# Side-chain replacements in a nanobody against an IS110 transposase

The site on this IS110 family transposase from Bacilli posed a problem of mixed chemistry. Leucines, a valine and an isoleucine lay among amides, charged side chains and exposed backbone. A binder had to cover the nonpolar surface without leaving the neighboring polar groups short of partners.

Target sequence, possibly a single domain of the protein: MLYVGIDVAKNKHDVTVIDNTGKMVLNPITITNRKQGFELLHNTLKQLNQNCLIAMEDTGHYALNLLTFLHQNNYQIYTYNPLLIKEFTKSLSLRKTKTDKKDA

Starting nanobody (VHH): QVQLVESGGGLVRPGGSLRLSCAASGSIASFQVLGWYRQAPGKQRELVARIVGTRYTKYADSVKGRFTISRDNAKNAVYLQMNSLKPEDTAVYYCNAQRLTEDGEEYWGQGTQVTVSS

Predicted complex (target, then binder):
């Protein structure tokens, strides 16, 4: 199982691939936010020939085309929204009856 | 410009072993996909073994368990250890190197002949 982290930006994405021990599998790659860059990522992952889990921040516009491409090629993708993380933390703070320890 | 030079080919009897080497004129560390292909007379070139990054390998079904690809960035070389050779392994073997870029830089060696016959 490989873990693929994608740092999404407007014009490009930075990709890191690590194994289950946290070691990098190959040097990080940069892809443009267009089909040619998406194909590079896809072909790289196919050549690794391992089950992959992809994690990326959902940044709306900038992520949409890559996310669509990855879904069309049947990758397992986990996206997260920083606002959802913030709302979850706020909800925990509003539950006074259960606050016992501070999370670090 | 990168030049790839294969060596280690030759004539060997069935069941024997050979070790192919591919030396690069430039650093191979930037080539994150390295491989060996072969072409027998009258056949298309086929993948024999590929290594991606430091250790992710793929082998043709016909060579699994007999052939091993490895790379040594310090020696600027990639290797194919071939054991339990069979007549059907007879072919010209080519070294291949690719960068993981959108330009798709790819380099081939000129090949080394491997002949397995009794």
């Amino acid at each position: 199982m490989l873990y693929v982290g994608i740092d999404v930006a407007k014009n490009k994405h930075d990709v890191t691939v690590i194994d289950n021990t946290g070691k990098m599998v190959l040097n990080p790659i940069t892809i443009t936010n267009r089909k040619q860059g998406f194909e590079l990522l896809h072909n790289t992952l196919k050549q690794l020939n391992q089950n992959c889990l992809i994690a990326m921040e959902d940044t709306g516009h900038y992520a949409l085309n890559l996310l669509t491409f990855l879904h069309q090629n049947n990758y397992q993708i986990y996206t997260y929204n920083p606002l959802l993380i913030k709302e979850f933390t706020k909800s925990l703070s509003l539950r006074k009856t259960k606050t016992d320890k501070k999370d670090a | 410009q990168v030049q790839l030079v294969e060596s280690g080919g030759g004539l060997v009897r069935p069941g024997g072993s050979l070790r192919l080497s591919c030396a690069a004129s430039g650093s191979i560390a930037s080539f994150q996909v390295l491989g060996w292909y072969r072409q027998a007379p009258g056949k298309q070139r086929e993948l024999v073994a590929r290594i991606v990054g430091t250790r992710y390998t793929k082998y043709a079904d016909s060579v699994k368990g007999r052939f091993t690809i490895s790379r040594d960035n310090a020696k600027n070389a990639v290797y194919l250890q071939m054991n339990s050779l069979k007549p059907e392994d007879t072919a010209v073997y080519y070294c291949n190197a690719q960068r993981l870029t959108e330009d798709g830089e790819e380099y081939w060696g000129q090949g080394t002949q491997v002949t397995v016959s009794s």

All structures were modeled, and the effects on binding are estimates that no experiment has tested. Numbering runs sequentially along each chain and follows no antibody scheme. Replacements always refer to the nanobody. Each variant was built on, and compared with, the current lead, which at first was the starting design.

## V33L + E102T

V33L + E102T was predicted to bind much worse, and no reliable pose emerged. In CDR1, V33 had rested against target Q47. In CDR3, E102 had formed a salt bridge with target R34, hydrogen bonds to T32 and Q36, and contacts with G37 and L40. Threonine is shorter and uncharged, so it probably could not sustain that network, although the larger L33 may also have contributed.

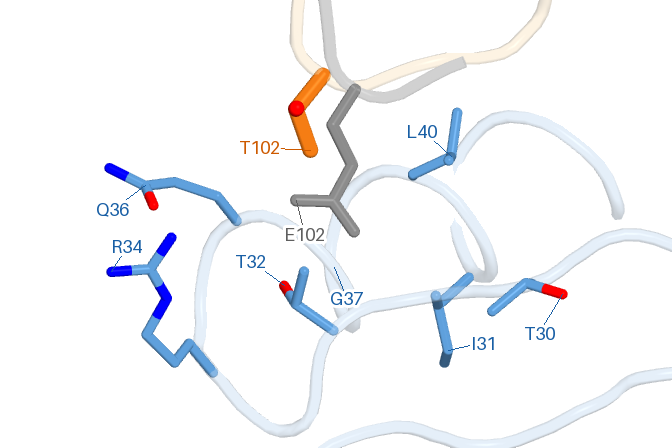
E102T near target T32, R34, Q36 and L40, with the old side chain in gray, the new one in orange and target residues in blue. The close-ups each come from a single predicted structure, whose polar contacts are dashed; only those that persist from model to model count as bonds in the text.

## Y56M + T101L

Predicted binding was far weaker with Y56M + T101L. The ring of Y56, in CDR2, had lain against target L2, V25, L48 and Q50, while T101 in CDR3 only grazed L40. Flexible methionine might cover that patch less well than a flat ring, but the variant had no dependable pose in which to separate the two effects.

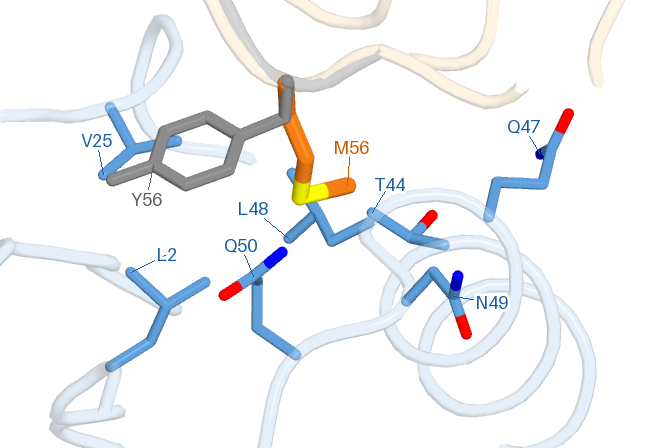
Y56M laid onto the earlier design's pose, near target L2, V25, L48 and Q50.

## V52L + R55Y

The calculation disfavored V52L + R55Y, both in CDR2. V52 had sat against target Q47 and L48, and R55 had paired with D19. Tyrosine cannot form that salt bridge, and leucine needs more room than valine. Either could have mattered, since the complex could not be placed with confidence.

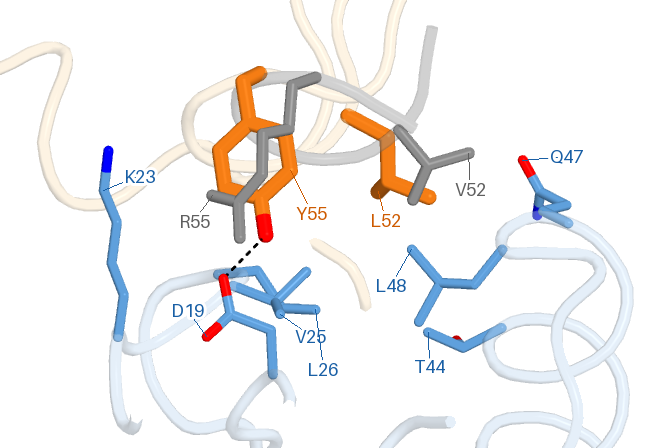
V52L and R55Y near target D19, Q47 and L48.

## V52M + Y56P

V52M + Y56P gave a predicted loss. M52 kept the contacts with target Q47 and L48 and also reached L26, but P56 made no lasting contact where tyrosine had covered a broad patch. Binder R55 and T57 picked up V25 and L48, while binder Q32 lost its hold on L26 and N27. Proline restricts the backbone and may have shifted the fit beyond CDR2.

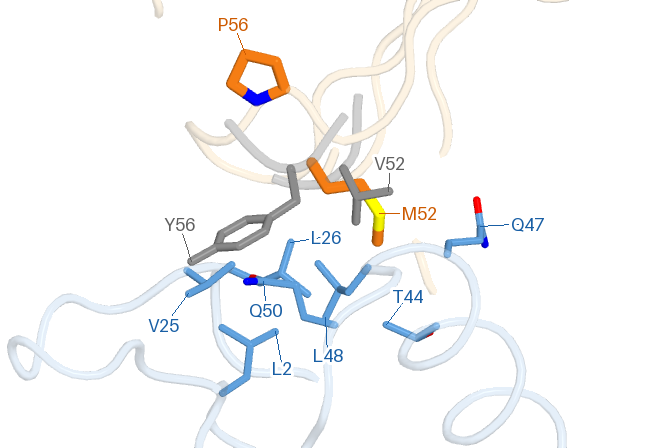
V52M and Y56P near target L2, V25, L26, Q47 and L48.

## A29Q + Y56N

With A29Q + Y56N, predicted binding was about unchanged, and the current lead stayed. In CDR1, A29 had brushed target N27, whereas Q29 found no steady partner. N56 retained only L48 from the tyrosine's patch. The contacts did not explain why this cost so little, but a ring at 56 was evidently not indispensable in this background.

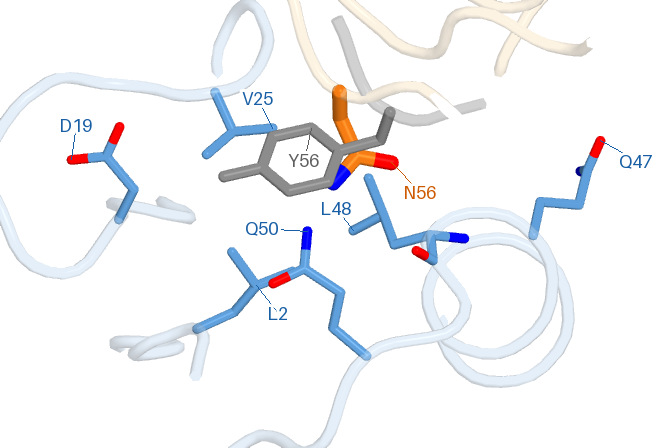
Y56N near target L2, V25, L48 and Q50.

## G53R + T101V

A large predicted loss followed G53R + T101V, with no trustworthy pose. G53 in CDR2 had lain at the edge of target V25 and L26, so arginine brought bulk and charge beside nonpolar residues. Valine preserved the shape of T101, near L40, but removed its hydroxyl. Neither effect was isolated.

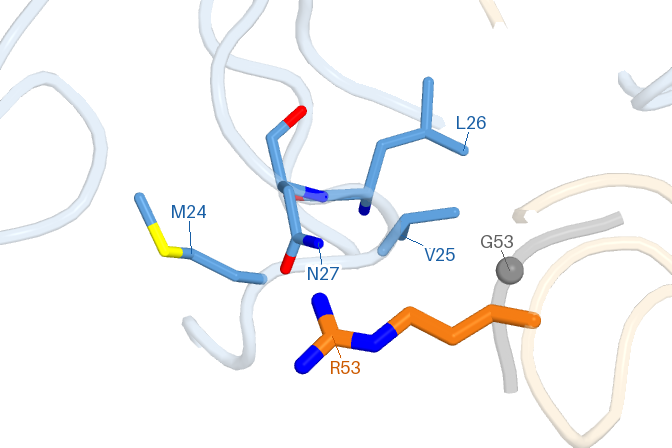
G53R near target M24, V25, L26 and N27.

## G53T + R55K

G53T + R55K was neither favored nor disfavored, and was not kept. T53 settled against target L26, but K55 barely reached D19, where arginine had made a salt bridge. Binder R50 and Q98 gained contacts with Q47, and binder Q32 let go of N27. The gains and losses may have offset one another.

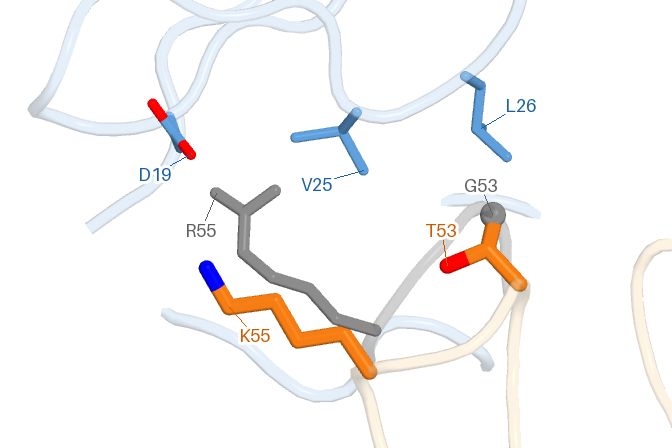
G53T and R55K near target D19, V25 and L26.

## G53D + Y56D

The G53D + Y56D variant was predicted to bind far worse and had no credible pose. It put carboxylates where glycine had bordered target V25 and L26 and tyrosine had covered L2, V25 and L48. Stripping water from charges against nonpolar surface is costly, which offered a plausible explanation.

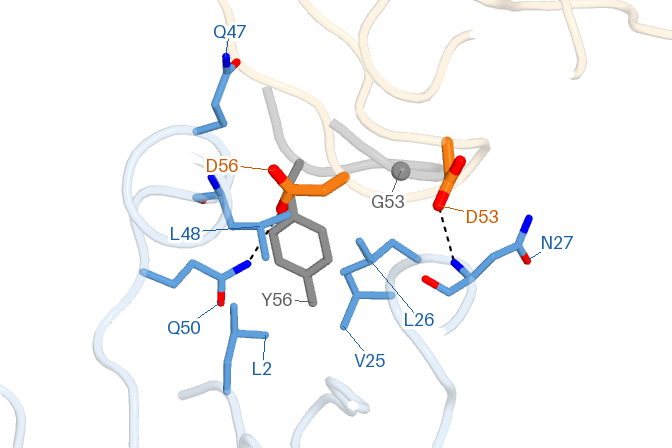
G53D and Y56D near target L2, V25, L26 and L48.

## Q98R + E106Q

Q98R + E106Q, both in CDR3, gave a predicted gain and became the current lead. Q98 had scarcely touched target Q47, whereas the longer arginine formed a hydrogen bond with it. Position 106 had no steady target contact before or after. Binder Q32 also gained I29, and binder T54 gained V25. The new bond or the more positive overall charge might have helped, but neither replacement was tested alone.

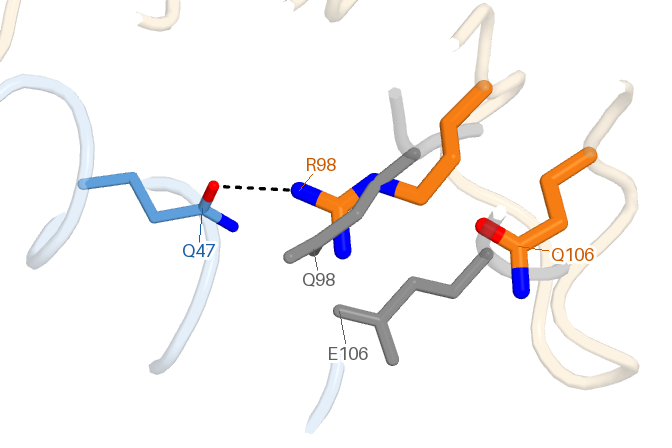
Q98R and E106Q with target Q47.

## Q32H + Y56F

Predicted binding was stronger with Q32H + Y56F, and the pair was carried into the current lead. In CDR1, H32 kept the contacts with target L26, N27 and I29 and the hydrogen bond to the N27 backbone, though not one to the P28 backbone. F56 covered L2, V25, L48 and Q50 as tyrosine had, and binder L100 regained contact with L26. A more rigid side chain at 32, or a ring without a hydroxyl at 56, may have suited these partly nonpolar surfaces.

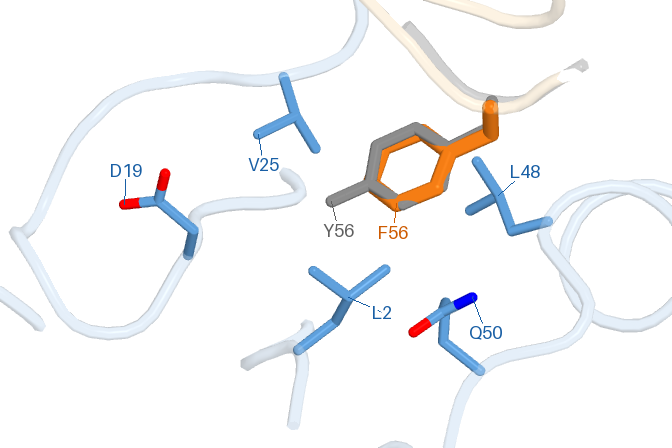
Y56F near target L2, V25, L48 and Q50.

## S30D + G53Q

S30D + G53Q was predicted to bind worse. D30 in CDR1 lost the serine's marginal contact with target N27. Q53 lay along V25, L26 and N27 and hydrogen-bonded to N27, and binder R50 and R55 added contacts. However, binder T54 lost its packing and backbone-to-backbone hydrogen bond with V25, and binder L100 left L26. The new contacts seemed to come at the expense of a closer backbone fit.

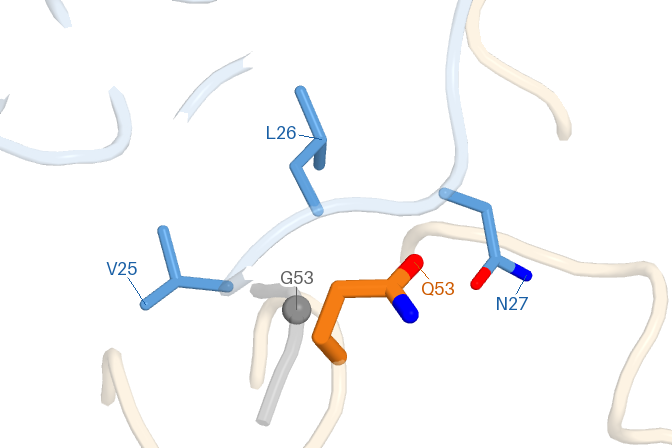
G53Q near target V25, L26 and N27.

## S30N + F56M

The calculation strongly disfavored S30N + F56M. Like serine, N30 only skimmed target N27. M56 kept L48 and Q50 but no longer reached L2 or V25. Binder T54 and L100 lost their packing on V25 and L26, despite added contacts from T54 to the V25 backbone and from R55 to D19. Reduced coverage at 56 was the likelier cause.

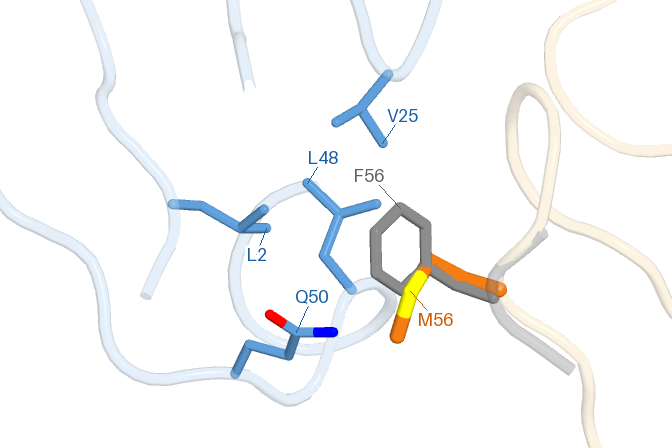
F56M near target L2, V25, L48 and Q50.

## H32Q + R98Q

Restoring two starting residues with H32Q + R98Q weakened predicted binding. Q32 held target L26 and N27 but lost I29, which binder L100 picked up. R98 had only a faint contact with Q47 in the current lead, and Q98 had no steady one. At least one of H32 and R98 therefore appeared useful, although the contact changes were small.

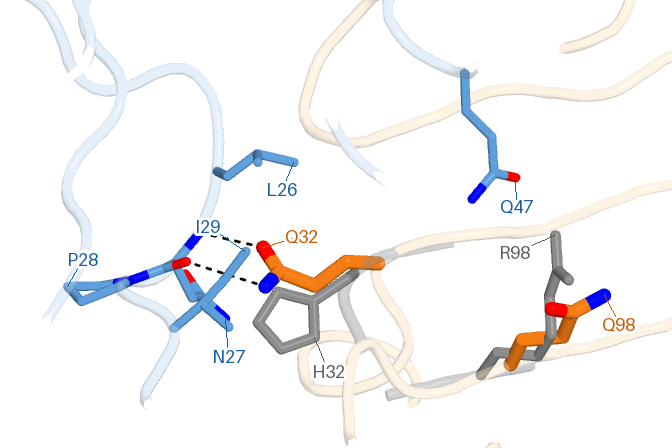
H32Q and R98Q near target L26, N27, I29 and Q47.

## T54L + F56Y

For T54L + F56Y, the result was a predicted loss. L54 in CDR2 kept the backbone hydrogen bond with target V25 but lost the threonine's packing there. Y56 touched the same residues as phenylalanine, and binder L100 lost L26. Leucine may have fitted less snugly, or the restored hydroxyl may have been unfavorable.

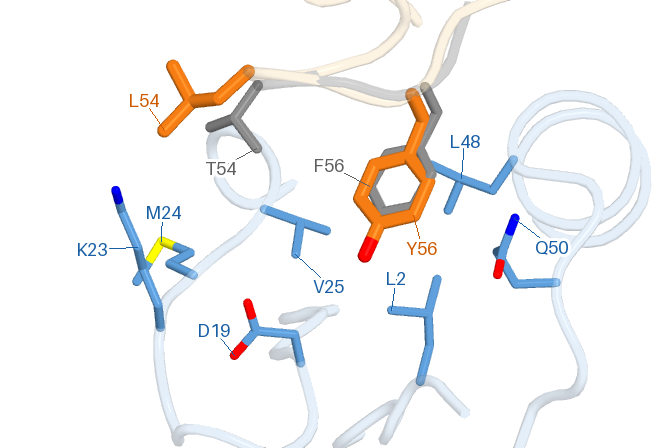
T54L and F56Y near target L2, V25, L48 and Q50.

## F56I + R98Q

Binding was predicted to be much weaker with F56I + R98Q. I56 kept target V25 and L48 but gave up L2 and Q50, while Q98, like arginine, hardly met Q47. Binder T54 gained a hydrogen bond to the V25 backbone but lost its packing there, and L100 lost L26. The resemblance to the F56M variant suggested that nonpolar character alone could not stand in for the ring, though R98Q may have shared the cost.

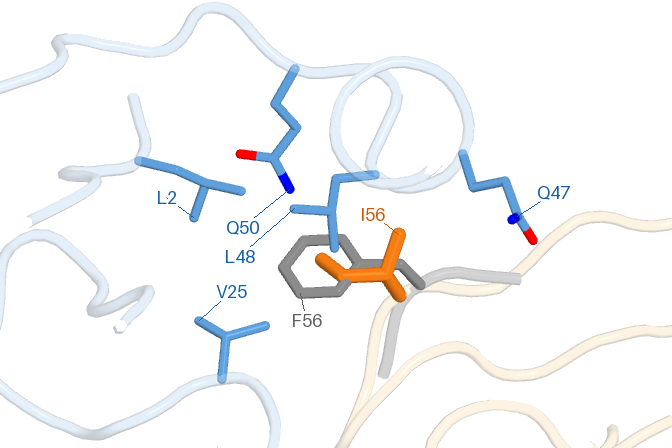
F56I near target L2, V25, L48 and Q50.

## G53R + T54V

G53R + T54V was heavily disfavored by the calculation and yielded no convincing pose. Arginine again replaced the glycine beside target V25 and L26, and valine removed the hydroxyl of T54, which had packed and paired its backbone with V25. A second large loss with a different partner pointed toward R53, without clearing V54.

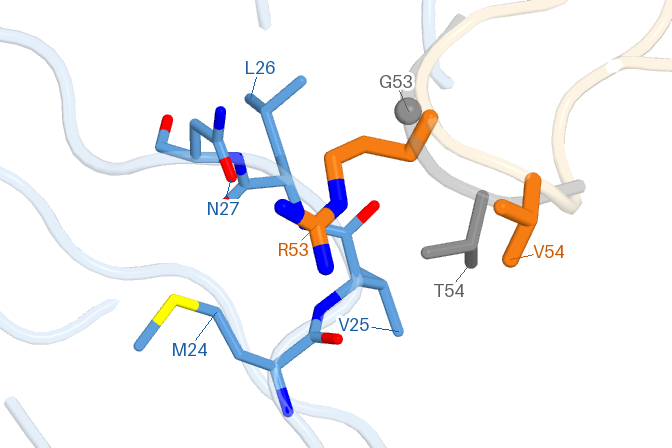
G53R and T54V laid onto the earlier design's pose, near target M24, V25, L26 and N27.

## T54F + L100N

T54F + L100N produced a large predicted loss. F54 kept the backbone bond with target V25 and spread across M24 to N27. In CDR3, N100 touched only I29, where leucine had bridged L26 and T44. Binder H32 left L26 and N27 and bonded to Q47, while R55 bonded to the M24 backbone. The bulky ring may have displaced CDR1, and the amide was probably a poor substitute for leucine's nonpolar packing.

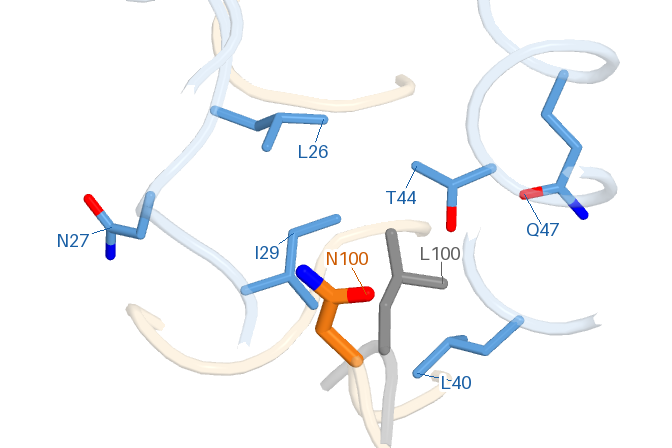
L100N near target L26, I29 and T44.

## H32L + F56K

The H32L + F56K variant was predicted to bind much worse, and its pose was unresolved. Leucine lacks the polar ring of H32, which had lain against target L26, N27 and I29 and bonded to the N27 backbone. Lysine put a flexible, charged chain where F56 had covered L2, V25 and L48. Both were plausible liabilities.

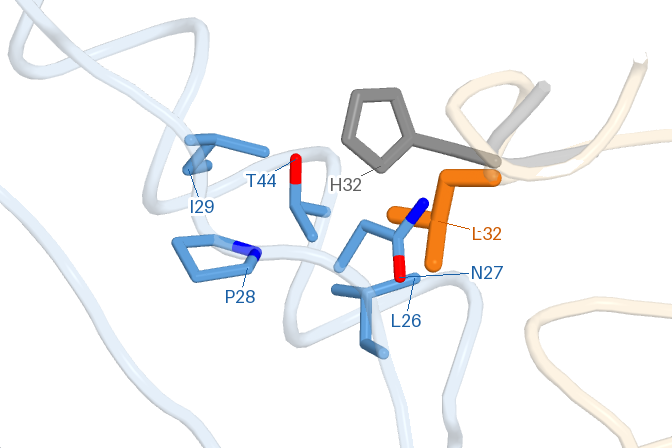
H32L laid onto the earlier design's pose, near target L26, N27 and I29.

## The final design and what the predictions favor

The best design carried Q32H + Y56F + Q98R + E106Q. It was predicted to bind far better than the starting nanobody, with moderate confidence in the modeled interface.

Final sequence: QVQLVESGGGLVRPGGSLRLSCAASGSIASFHVLGWYRQAPGKQRELVARIVGTRFTKYADSVKGRFTISRDNAKNAVYLQMNSLKPEDTAVYYCNARRLTEDGEQYWGQGTQVTVSS

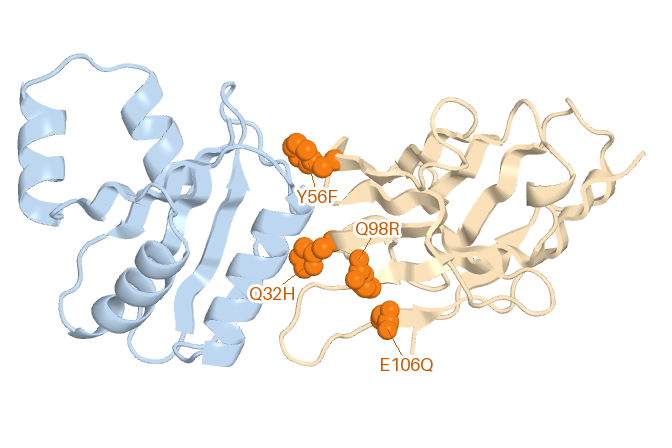
The whole final complex, with the target in pale blue, the binder in pale orange and side chains that differ from the start as orange spheres.

Because replacements came in pairs, the preferences at single positions remain inferences. In CDR2, the predictions favored phenylalanine at 56 over target L2, V25, L48 and Q50, with V52 against L48. They also favored keeping a compact T54, its backbone paired with V25, and R55 for the salt bridge to D19.

In CDR1, the favored H32 combined packing on target L26, N27 and I29 with a hydrogen bond to the N27 backbone, and the backbone of A29 also bonded to N27. In CDR3, the predictions supported a nonpolar L100 against L26 and T44, and a long, acidic E102 reaching T32 and R34. R98 and Q106 were favored together, although neither made a firm contact in the final model.

The calculation argued against long or charged side chains at 53, where threonine was tolerated, and against bulk at 54. Charged or aliphatic residues at 56 and nonpolar replacements of T101 also appeared only in disfavored variants. Extra contacts brought no predicted gain when they came with a loosened hold on the target's V25 to N27 segment.